# A helical minibinder against a Rhizobium DUF86 protein

The starting design was a 65-residue minibinder that laid two helices against a mostly helical face of its target, a DUF86 domain-containing protein from Rhizobium.

Target sequence: MARDIQLIFDDILGMIDFIEETVAGRSREKVMMDLLTELGLQRAIEIVSEASRHIPEDLKRLTPEIEWQAIRAIGNILRHEYHRIADEIIWDTIIGDVAGLRSAIHKMRAQTKAA

Starting design: SDEELKELIEKLIRLIKIFIMLVILYIDVVNNDEDADEDDIEDILYLIGYYKSKIKNAIKEIKSV

Here is the predicted structure of the unmutated complex.
Amino acid sequence: MARDIQLIFDDILGMIDFIEETVAGRSREKVMMDLLTELGLQRAIEIVSEASRHIPEDLKRLTPEIEWQAIRAIGNILRHEYHRIADEIIWDTIIGDVAGLRSAIHKMRAQTKAA
Amino acid sequence: SDEELKELIEKLIRLIKIFIMLVILYIDVVNNDEDADEDDIEDILYLIGYYKSKIKNAIKEIKSV
Repeated sequence: MARDIQLIFDDILGMIDFIEETVAGRSREKVMMDLLTELGLQRAIEIVSEASRHIPEDLKRLTPEIEWQAIRAIGNILRHEYHRIADEIIWDTIIGDVAGLRSAIHKMRAQTKAA
Repeated sequence: SDEELKELIEKLIRLIKIFIMLVILYIDVVNNDEDADEDDIEDILYLIGYYKSKIKNAIKEIKSV
């Protein structure tokens, strides 16, 4: 817990910014056909997943709309390079989960500053 | 609207594809991946259930249009 939780939040938000900027205004095909872009998005999601493992359970309970175990599992699948499924999960995570995760981090940050 | 319904159907198809690919991955990992451990298998199983729930919700959304 004495790990700087604000640095964890900064890492997650920075990766969310990277993801959103990378995909902004682009089709899935344009984004995922470029190997450098695909690898960068995969790594960004892995970083988010790893950082989220350090978030205290008390804070995770403030954001029940986020399936935190799914985020951990997604990162683990991607880290093991099960490439056949990776692009489908990467894209689904980007379009379905990233904005909600941003909102959840801001909620948790507000709580940690109030405490 | 026709556009809203189209987007929901595309979402459902994507979710079904992911679900099927996870099931295939599970079978492959359990039978063939000597490096996979219990945590890997547990995570694949969790995601299968997670995407099953997303499919169920997507069907409800389509029915509500």

Binder helix 1 ran along the target's Tyr82 to Ile95, with Ile18, Met21 and Leu22 against a patch around target Ile85 and Ile89. Helix 2 covered target Glu67 to His80, with Leu47 among small and aliphatic side chains, and reached target Asp92 through Tyr51 and Lys54.

All structures and effects here came from structure prediction, and binding was never measured. Each variant was built on the best design so far, called the reference, and compared with it. Swaps always refer to binder positions.

## 1. I24F

Ile24, on helix 1, only grazed the target's Arg84. I24F against the reference was a tie in predicted binding, and the swap was not kept. Phe24 found no lasting partner, and binder Arg14 lost touch with target Ile95. A larger hydrophobic group apparently had little to gain beside this charged residue.

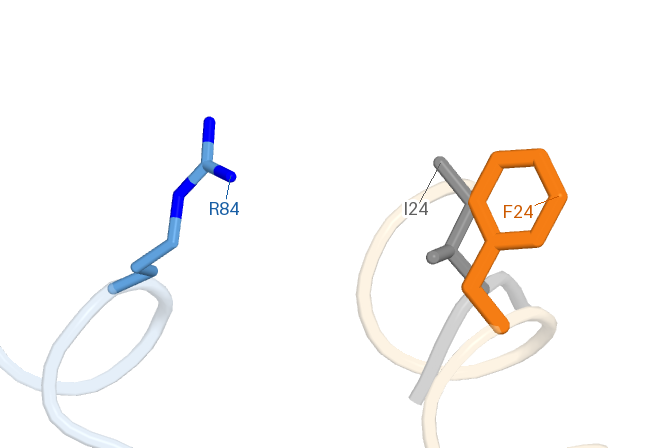
I24F beside target Arg84, with the old side chain gray, the new one orange and target residues blue, as in all close-ups. In every panel, a dashed line is a polar contact in that particular model; the text counts only contacts that most of the models share.

## 2. L47F

Leu47, on helix 2, nestled among the target's Ala70, Ala73, Ile74 and Ile77. Taken on its own, L47F appeared binding-neutral in the model and was not adopted.

The ring kept those neighbors and also reached target Ile89. Binder Asp33 gained a hydrogen bond to target Tyr82, and binder Tyr50 and Tyr51 met target Thr93. However, binder Arg14 let go of target Asp92 and Ile95, and binder Lys17 stopped lying against target Glu88. The gains and losses may have cancelled.

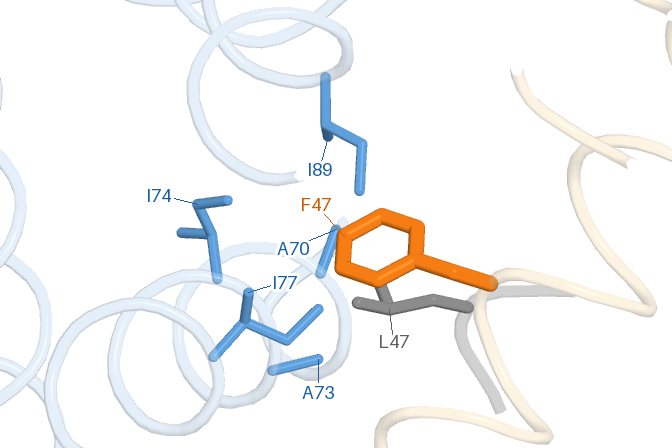
L47F among target Ala70, Ala73, Ile74, Ile77 and Ile89.

## 3. Y46L/Y51K

On helix 2, Tyr46 hydrogen-bonded to the target's Glu67 and lay over its Gln69 and Ala70, while Tyr51 leaned on and hydrogen-bonded to target Asp92. The Y46L/Y51K variant showed far poorer predicted binding and was dropped.

The model could not place it reliably. Leucine cannot make the hydrogen bond, and lysine, although opposite in charge to aspartate, lacks a rigid ring. Either loss could have been responsible.

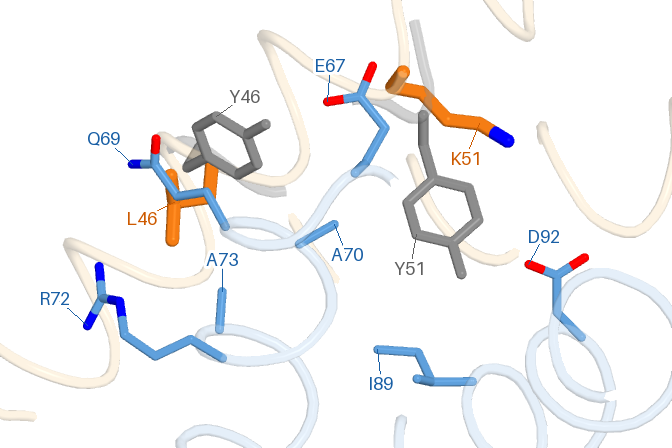
Y46L/Y51K laid onto the earlier design's pose, with target Glu67, Gln69, Ala70, Arg72, Ala73, Ile89 and Asp92.

## 4. M21L

Met21, on helix 1, stretched across the target's Arg84, Ile85 and Glu88. The predicted effect of M21L on binding was an improvement, and this variant became the reference.

Leu21 touched only target Ile85, so added contact did not explain the gain. Leucine suits a helix and is less flexible than methionine, and it may have offered a better-fitting surface to the isoleucine.

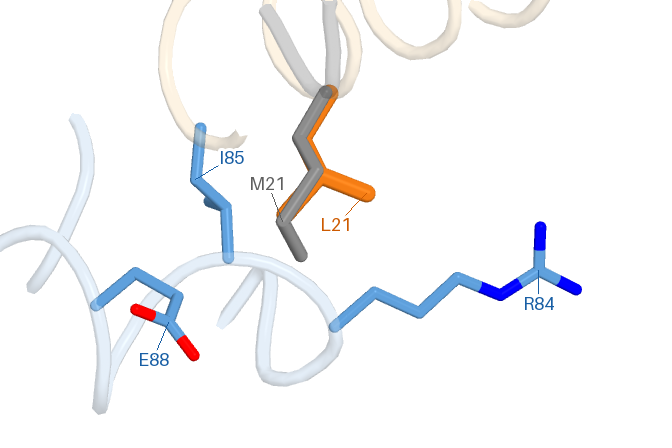
M21L facing target Arg84, Ile85 and Glu88.

## 5. S64A

Ser64, near the end of helix 2, had no regular contact with the target. S64A and the reference tied in predicted binding, so serine stayed. Ala64 also stood clear of the target, and alanine's greater liking for helices probably mattered little so near the terminus.

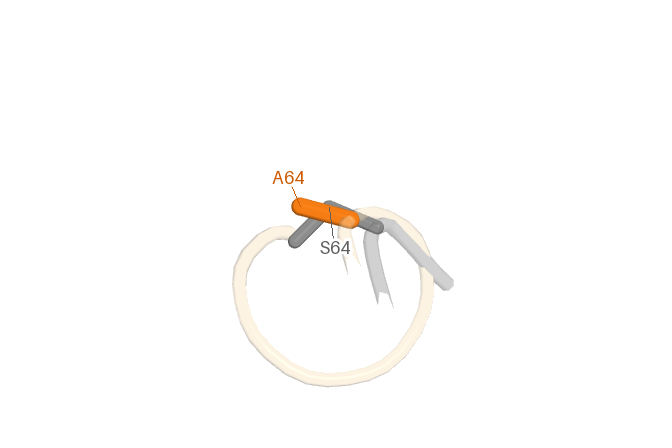
S64A, with no target residue close enough to be drawn.

## 6. L47F

This swap was repeated with Leu21 in place, while Leu47 still sat among the target's Ala70, Ala73, Ile74 and Ile77. Here L47F was predicted to disfavor binding and was rejected.

Phe47 again reached target Ile89, as did binder Tyr51, and binder Tyr50 and Tyr51 met target Thr93. Binder Asp40 lost its hydrogen bond to target Asn76, Ile44 left target Ile77, and Lys17 no longer rested on target Glu88. In both backgrounds, the bulkier ring seemed to buy new contacts by disturbing existing ones.

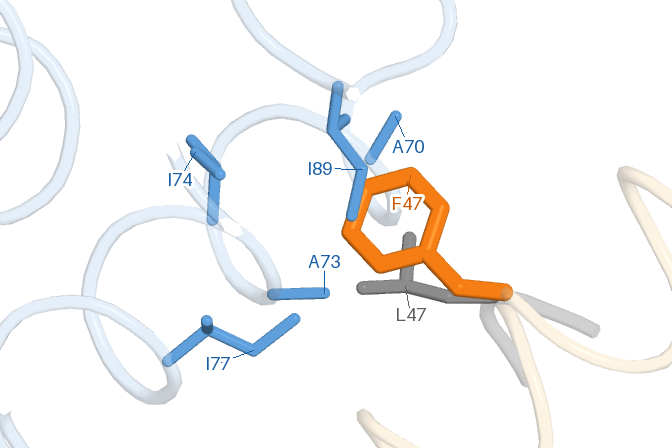
L47F with target Ala70, Ala73, Ile74, Ile77 and Ile89.

## 7. L22F/D43H

Leu22, on helix 1, rested against the target's Ile85. Asp43, on helix 2, formed a salt bridge with target Arg72, hydrogen-bonded to target Asn76 and touched target Ala73. The L22F/D43H variant showed much weaker computed binding and was discarded.

No dependable arrangement of the complex emerged. Both swaps put rings where smaller side chains had fitted, so crowding was plausible, but their effects could not be separated.

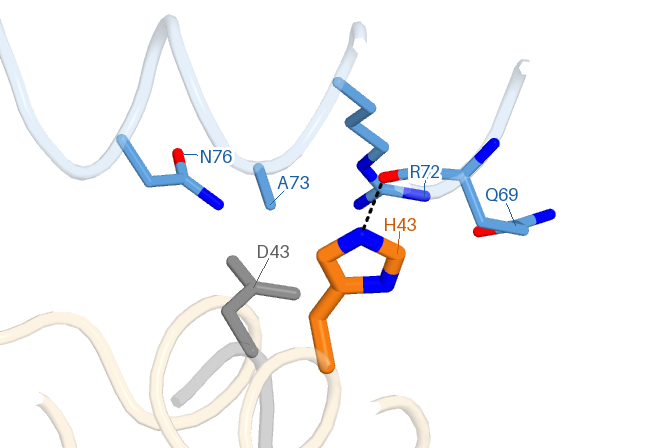
D43H near target Gln69, Arg72, Ala73 and Asn76.

## 8. L21I

Leu21 lay against the target's Ile85. The modelled effect of L21I on binding was a reduction, and leucine was retained.

Ile21 still touched target Ile85, but its binder neighbor Leu22 no longer did. Isoleucine has leucine's size but branches closer to the backbone, which may have spoiled the way the two residues shared that surface.

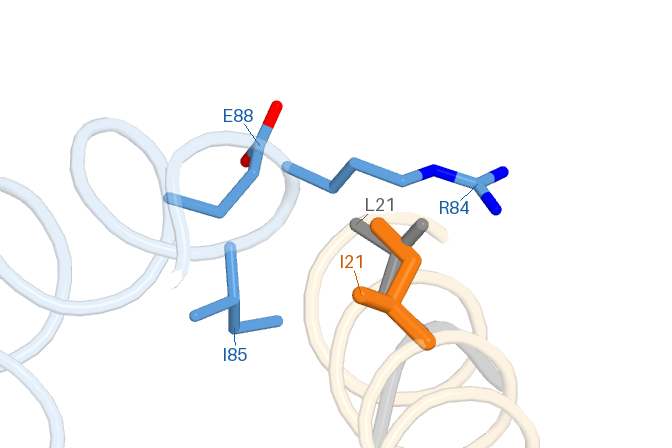
L21I facing target Arg84, Ile85 and Glu88.

## 9. I18Q

Ile18, on helix 1, sat against the target's Glu88 and Asp92. Between I18Q and the reference, predicted binding favored the reference by a wide margin, and the swap was dropped.

The variant's position on the target was uncertain. Although those partners were acidic, target Ile85 and Ile89 lay close by. The site probably needed a nonpolar group, as burying an amide is costly without suitable hydrogen bonds.

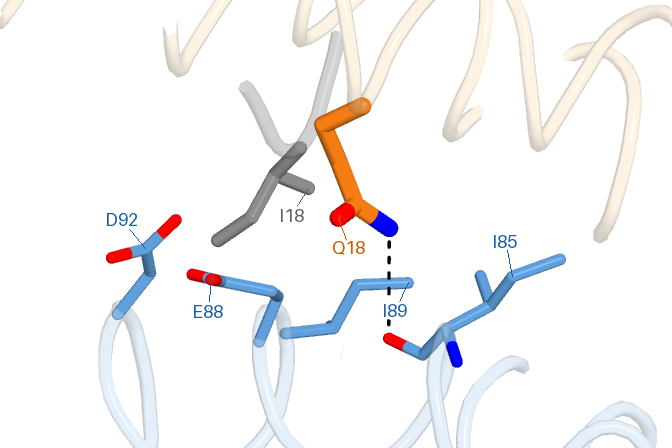
I18Q near target Ile85, Glu88, Ile89 and Asp92.

## 10. Y51V

Tyr51 lay against the target's Asp92 and hydrogen-bonded to it. Taken on its own, Y51V was predicted to disfavor binding strongly, so tyrosine stayed.

The model found no convincing way to dock this variant. Valine is short, has no hydroxyl and is less suited to helices, so it probably neither filled the space nor replaced the bond. This swap showed that changing position 51 alone could undo the modelled interface.

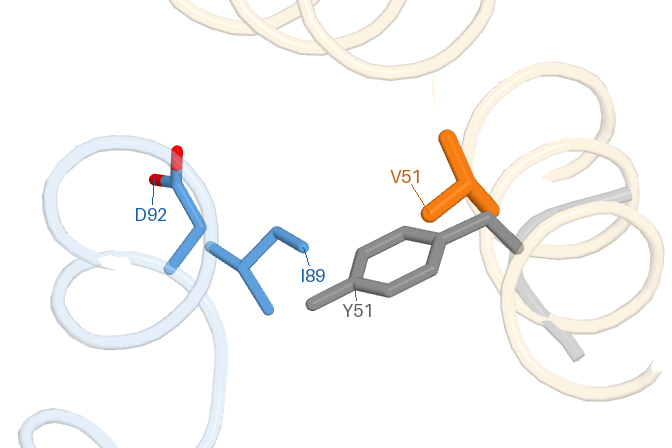
Y51V near target Ile89 and Asp92.

## 11. Y46F/Y51P

Tyr46 hydrogen-bonded to the target's Glu67 and covered its Glu67, Gln69 and Ala70, while Tyr51 held target Asp92. The Y46F/Y51P variant showed far poorer predicted binding and was set aside.

Its placement was unreliable. Both hydroxyls were gone, and proline tends to break a helix. Given the Y51V result, losing Tyr51 could have been enough, which left the cost of Y46F unknown.

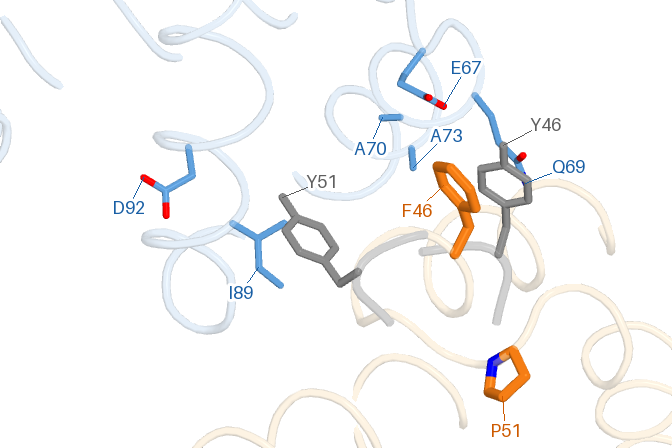
Y46F/Y51P with target Glu67, Gln69, Ala70, Ala73, Ile89 and Asp92.

## 12. I24E

In the reference, Ile24 made no lasting contact with the target. The computed effect of I24E on binding was an improvement, and the swap was carried forward alongside M21L.

Glu24 formed a salt bridge with target Arg84. A negative charge probably suited this edge of the interface better than a hydrophobic group with nothing to lie against.

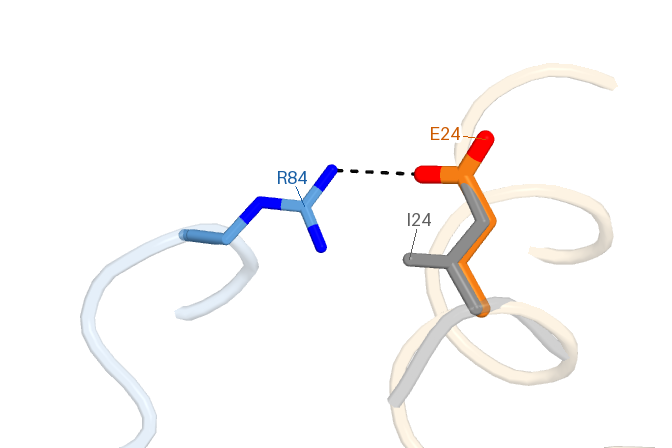
I24E beside target Arg84.

## 13. E38D

Glu38, early in helix 2, did not engage the target. E38D against the reference was a tie in modelled binding, and the reference stood. Asp38 kept the charge and likewise had no partner, so the shorter side chain presumably changed little.

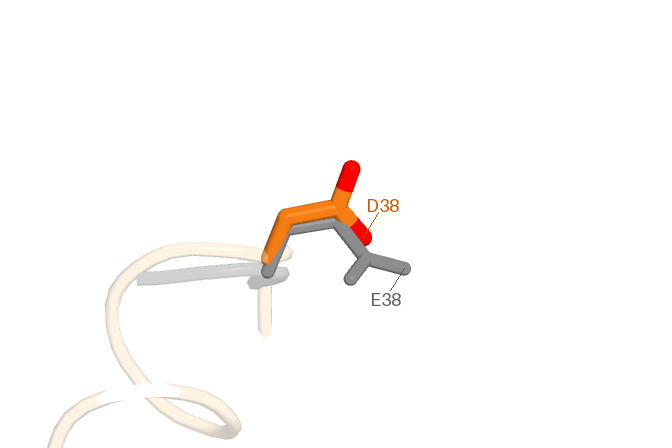
E38D, with no target residue near enough to show.

## 14. E24D

Glu24 was paired with the target's Arg84. By itself, E24D appeared neutral for predicted binding, and glutamate was kept.

The shorter Asp24 only brushed target Arg84. Since the salt bridge could go without a clear penalty, a negative charge in the vicinity may have mattered more than direct pairing.

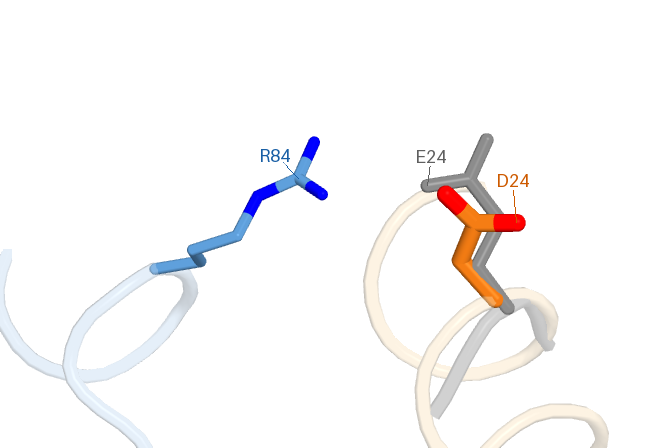
E24D beside target Arg84.

## 15. E24R

This swap reversed the charge of Glu24, the partner of the target's Arg84. The E24R variant showed poorer predicted binding and was rejected.

Arg24 made no consistent contact with the target. It gave up the attraction to target Arg84 and may have been repelled by it. That fitted the pattern at this position, where the acidic residues fared best.

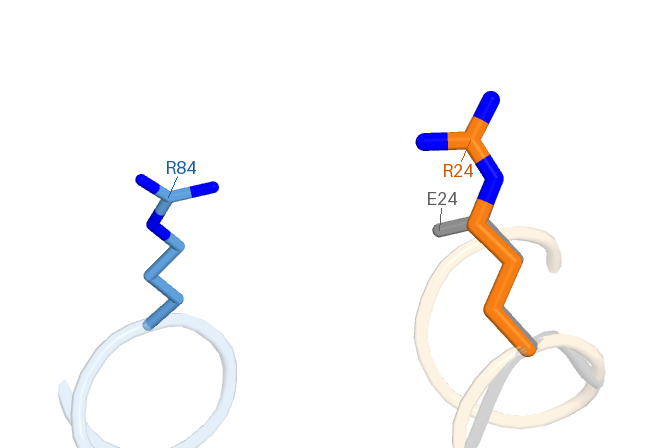
E24R beside target Arg84.

## 16. L25F

Leu25, on helix 1, rested on Tyr82 in a target loop. The predicted effect of L25F on binding was a reduction, so leucine stayed.

Phe25 kept target Tyr82 and added target Ile77 and His80, so the contacts did not account for the loss. The ring may have crowded an area that binder Asp40 and Ile44 already covered.

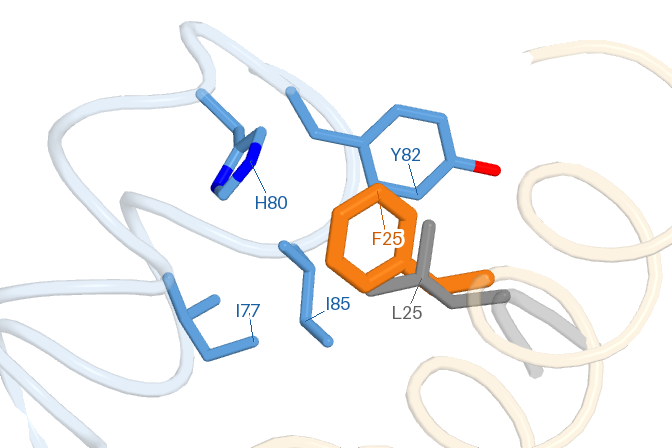
L25F among target Ile77, His80, Tyr82 and Ile85.

## 17. D43S/S53R

Asp43 formed a salt bridge with the target's Arg72, hydrogen-bonded to its Asn76 and touched its Ala73. Ser53, farther along helix 2, had no regular partner. For D43S/S53R against the reference, the predicted advantage in binding went to the variant, which became the new reference.

Ser43 gave up the salt bridge but kept target Ala73 and the bond to Asn76, while binder Arg53 paired with target Glu67. In this design, binder Asp39 engaged target Arg72, perhaps making an acid at 43 dispensable. Neither swap was tested alone, so the gain belonged to the pair.

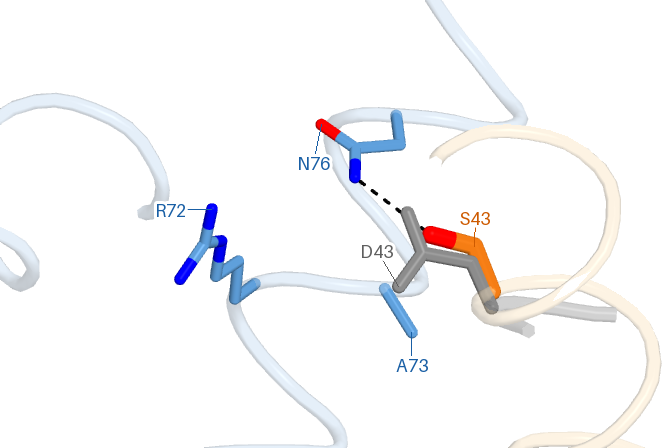
D43S near target Arg72, Ala73 and Asn76.

## 18. L15V/D39E

Leu15, on helix 1, made only glancing contact with the target's Asp92. Asp39, on helix 2, formed a salt bridge with target Arg72 and a hydrogen bond to target Asn76. Taken together, L15V/D39E appeared binding-neutral in the model and was not adopted.

Val15 remained marginal. Glu39 switched its salt bridge to the target's own Arg53, and lay against target Asn76 with a backbone hydrogen bond. Binder Arg14 regained its salt bridge to target Asp92, while binder Tyr46 stopped resting on target Glu67. These looked like exchanges of similar value.

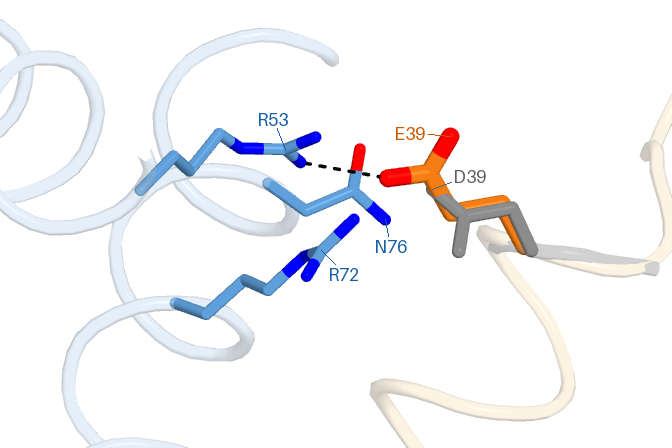
D39E with target Arg53, Arg72 and Asn76.

## 19. I44K/R53F

On helix 2, Ile44 lay against the target's Ile77, and binder Arg53 paired with target Glu67. The I44K/R53F variant showed poorer computed binding and was dropped.

Lys44 still touched target Ile77 and added a salt bridge to target Glu81, whereas Phe53 had no partner. Binder Ile18 picked up target Ile89 and Leu25 picked up target Ile85, but Val29 left target Tyr82. The lost pairing with Glu67, the new charge beside Ile77, or both could have caused the decline.

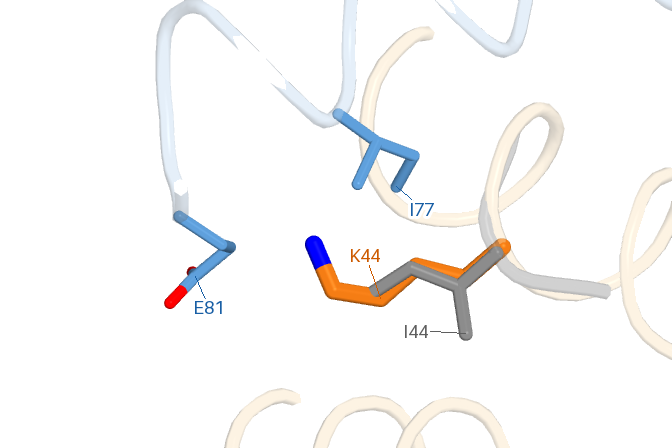
I44K near target Ile77 and Glu81.

## The final design

The best design overall came from variant 17 and carried M21L/I24E/D43S/S53R. Its predicted binding was far better than that of the start, and its interface was modelled with confidence.

Final sequence: SDEELKELIEKLIRLIKIFILLVELYIDVVNNDEDADEDDIESILYLIGYYKRKIKNAIKEIKSV

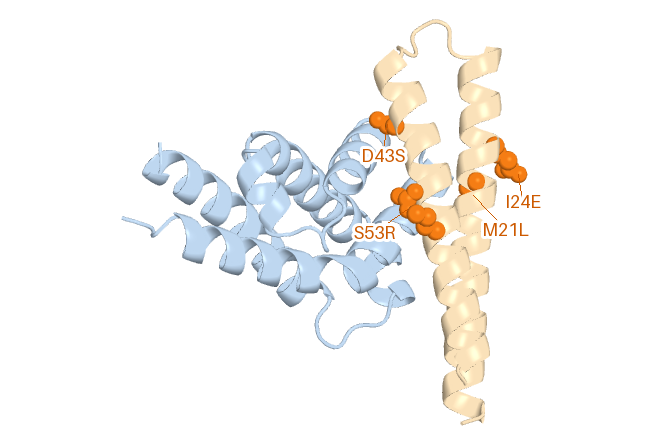
The final complex, with the target pale blue, the binder pale orange and side chains that differ from the start as orange spheres.

## What the target wanted from a binder

The predictions favored an aliphatic center. Binder Leu21 and Leu22 covered target Ile85, Ile44 and Leu47 covered the patch from target Ala70 to Ile77, and Leu25 and Val29 met target Tyr82. The most sensitive positions tested singly were binder Ile18, against target Glu88 and Asp92, and Tyr51, which gave Asp92 both a ring and a hydrogen bond. Binder Tyr46 and Tyr50 flanked target Glu67, though neither was changed alone.

Around the rim, the favored design matched charges, with binder Lys17 at target Glu88, Lys54 at Asp92, Arg53 at Glu67 and Asp39 at Arg72. Binder Asp40 and Ser43 hydrogen-bonded to target His80 and Asn76, respectively. An acid was preferred at binder position 24, near target Arg84, although that salt bridge was not a steady feature of the final model.

The predictions argued against replacing Tyr51, making position 18 polar, putting isoleucine at 21 or placing a positive charge at 24. Phenylalanine at 25 or 47 touched more of the target without improving predicted binding, which suggested that fit counted for more than bulk.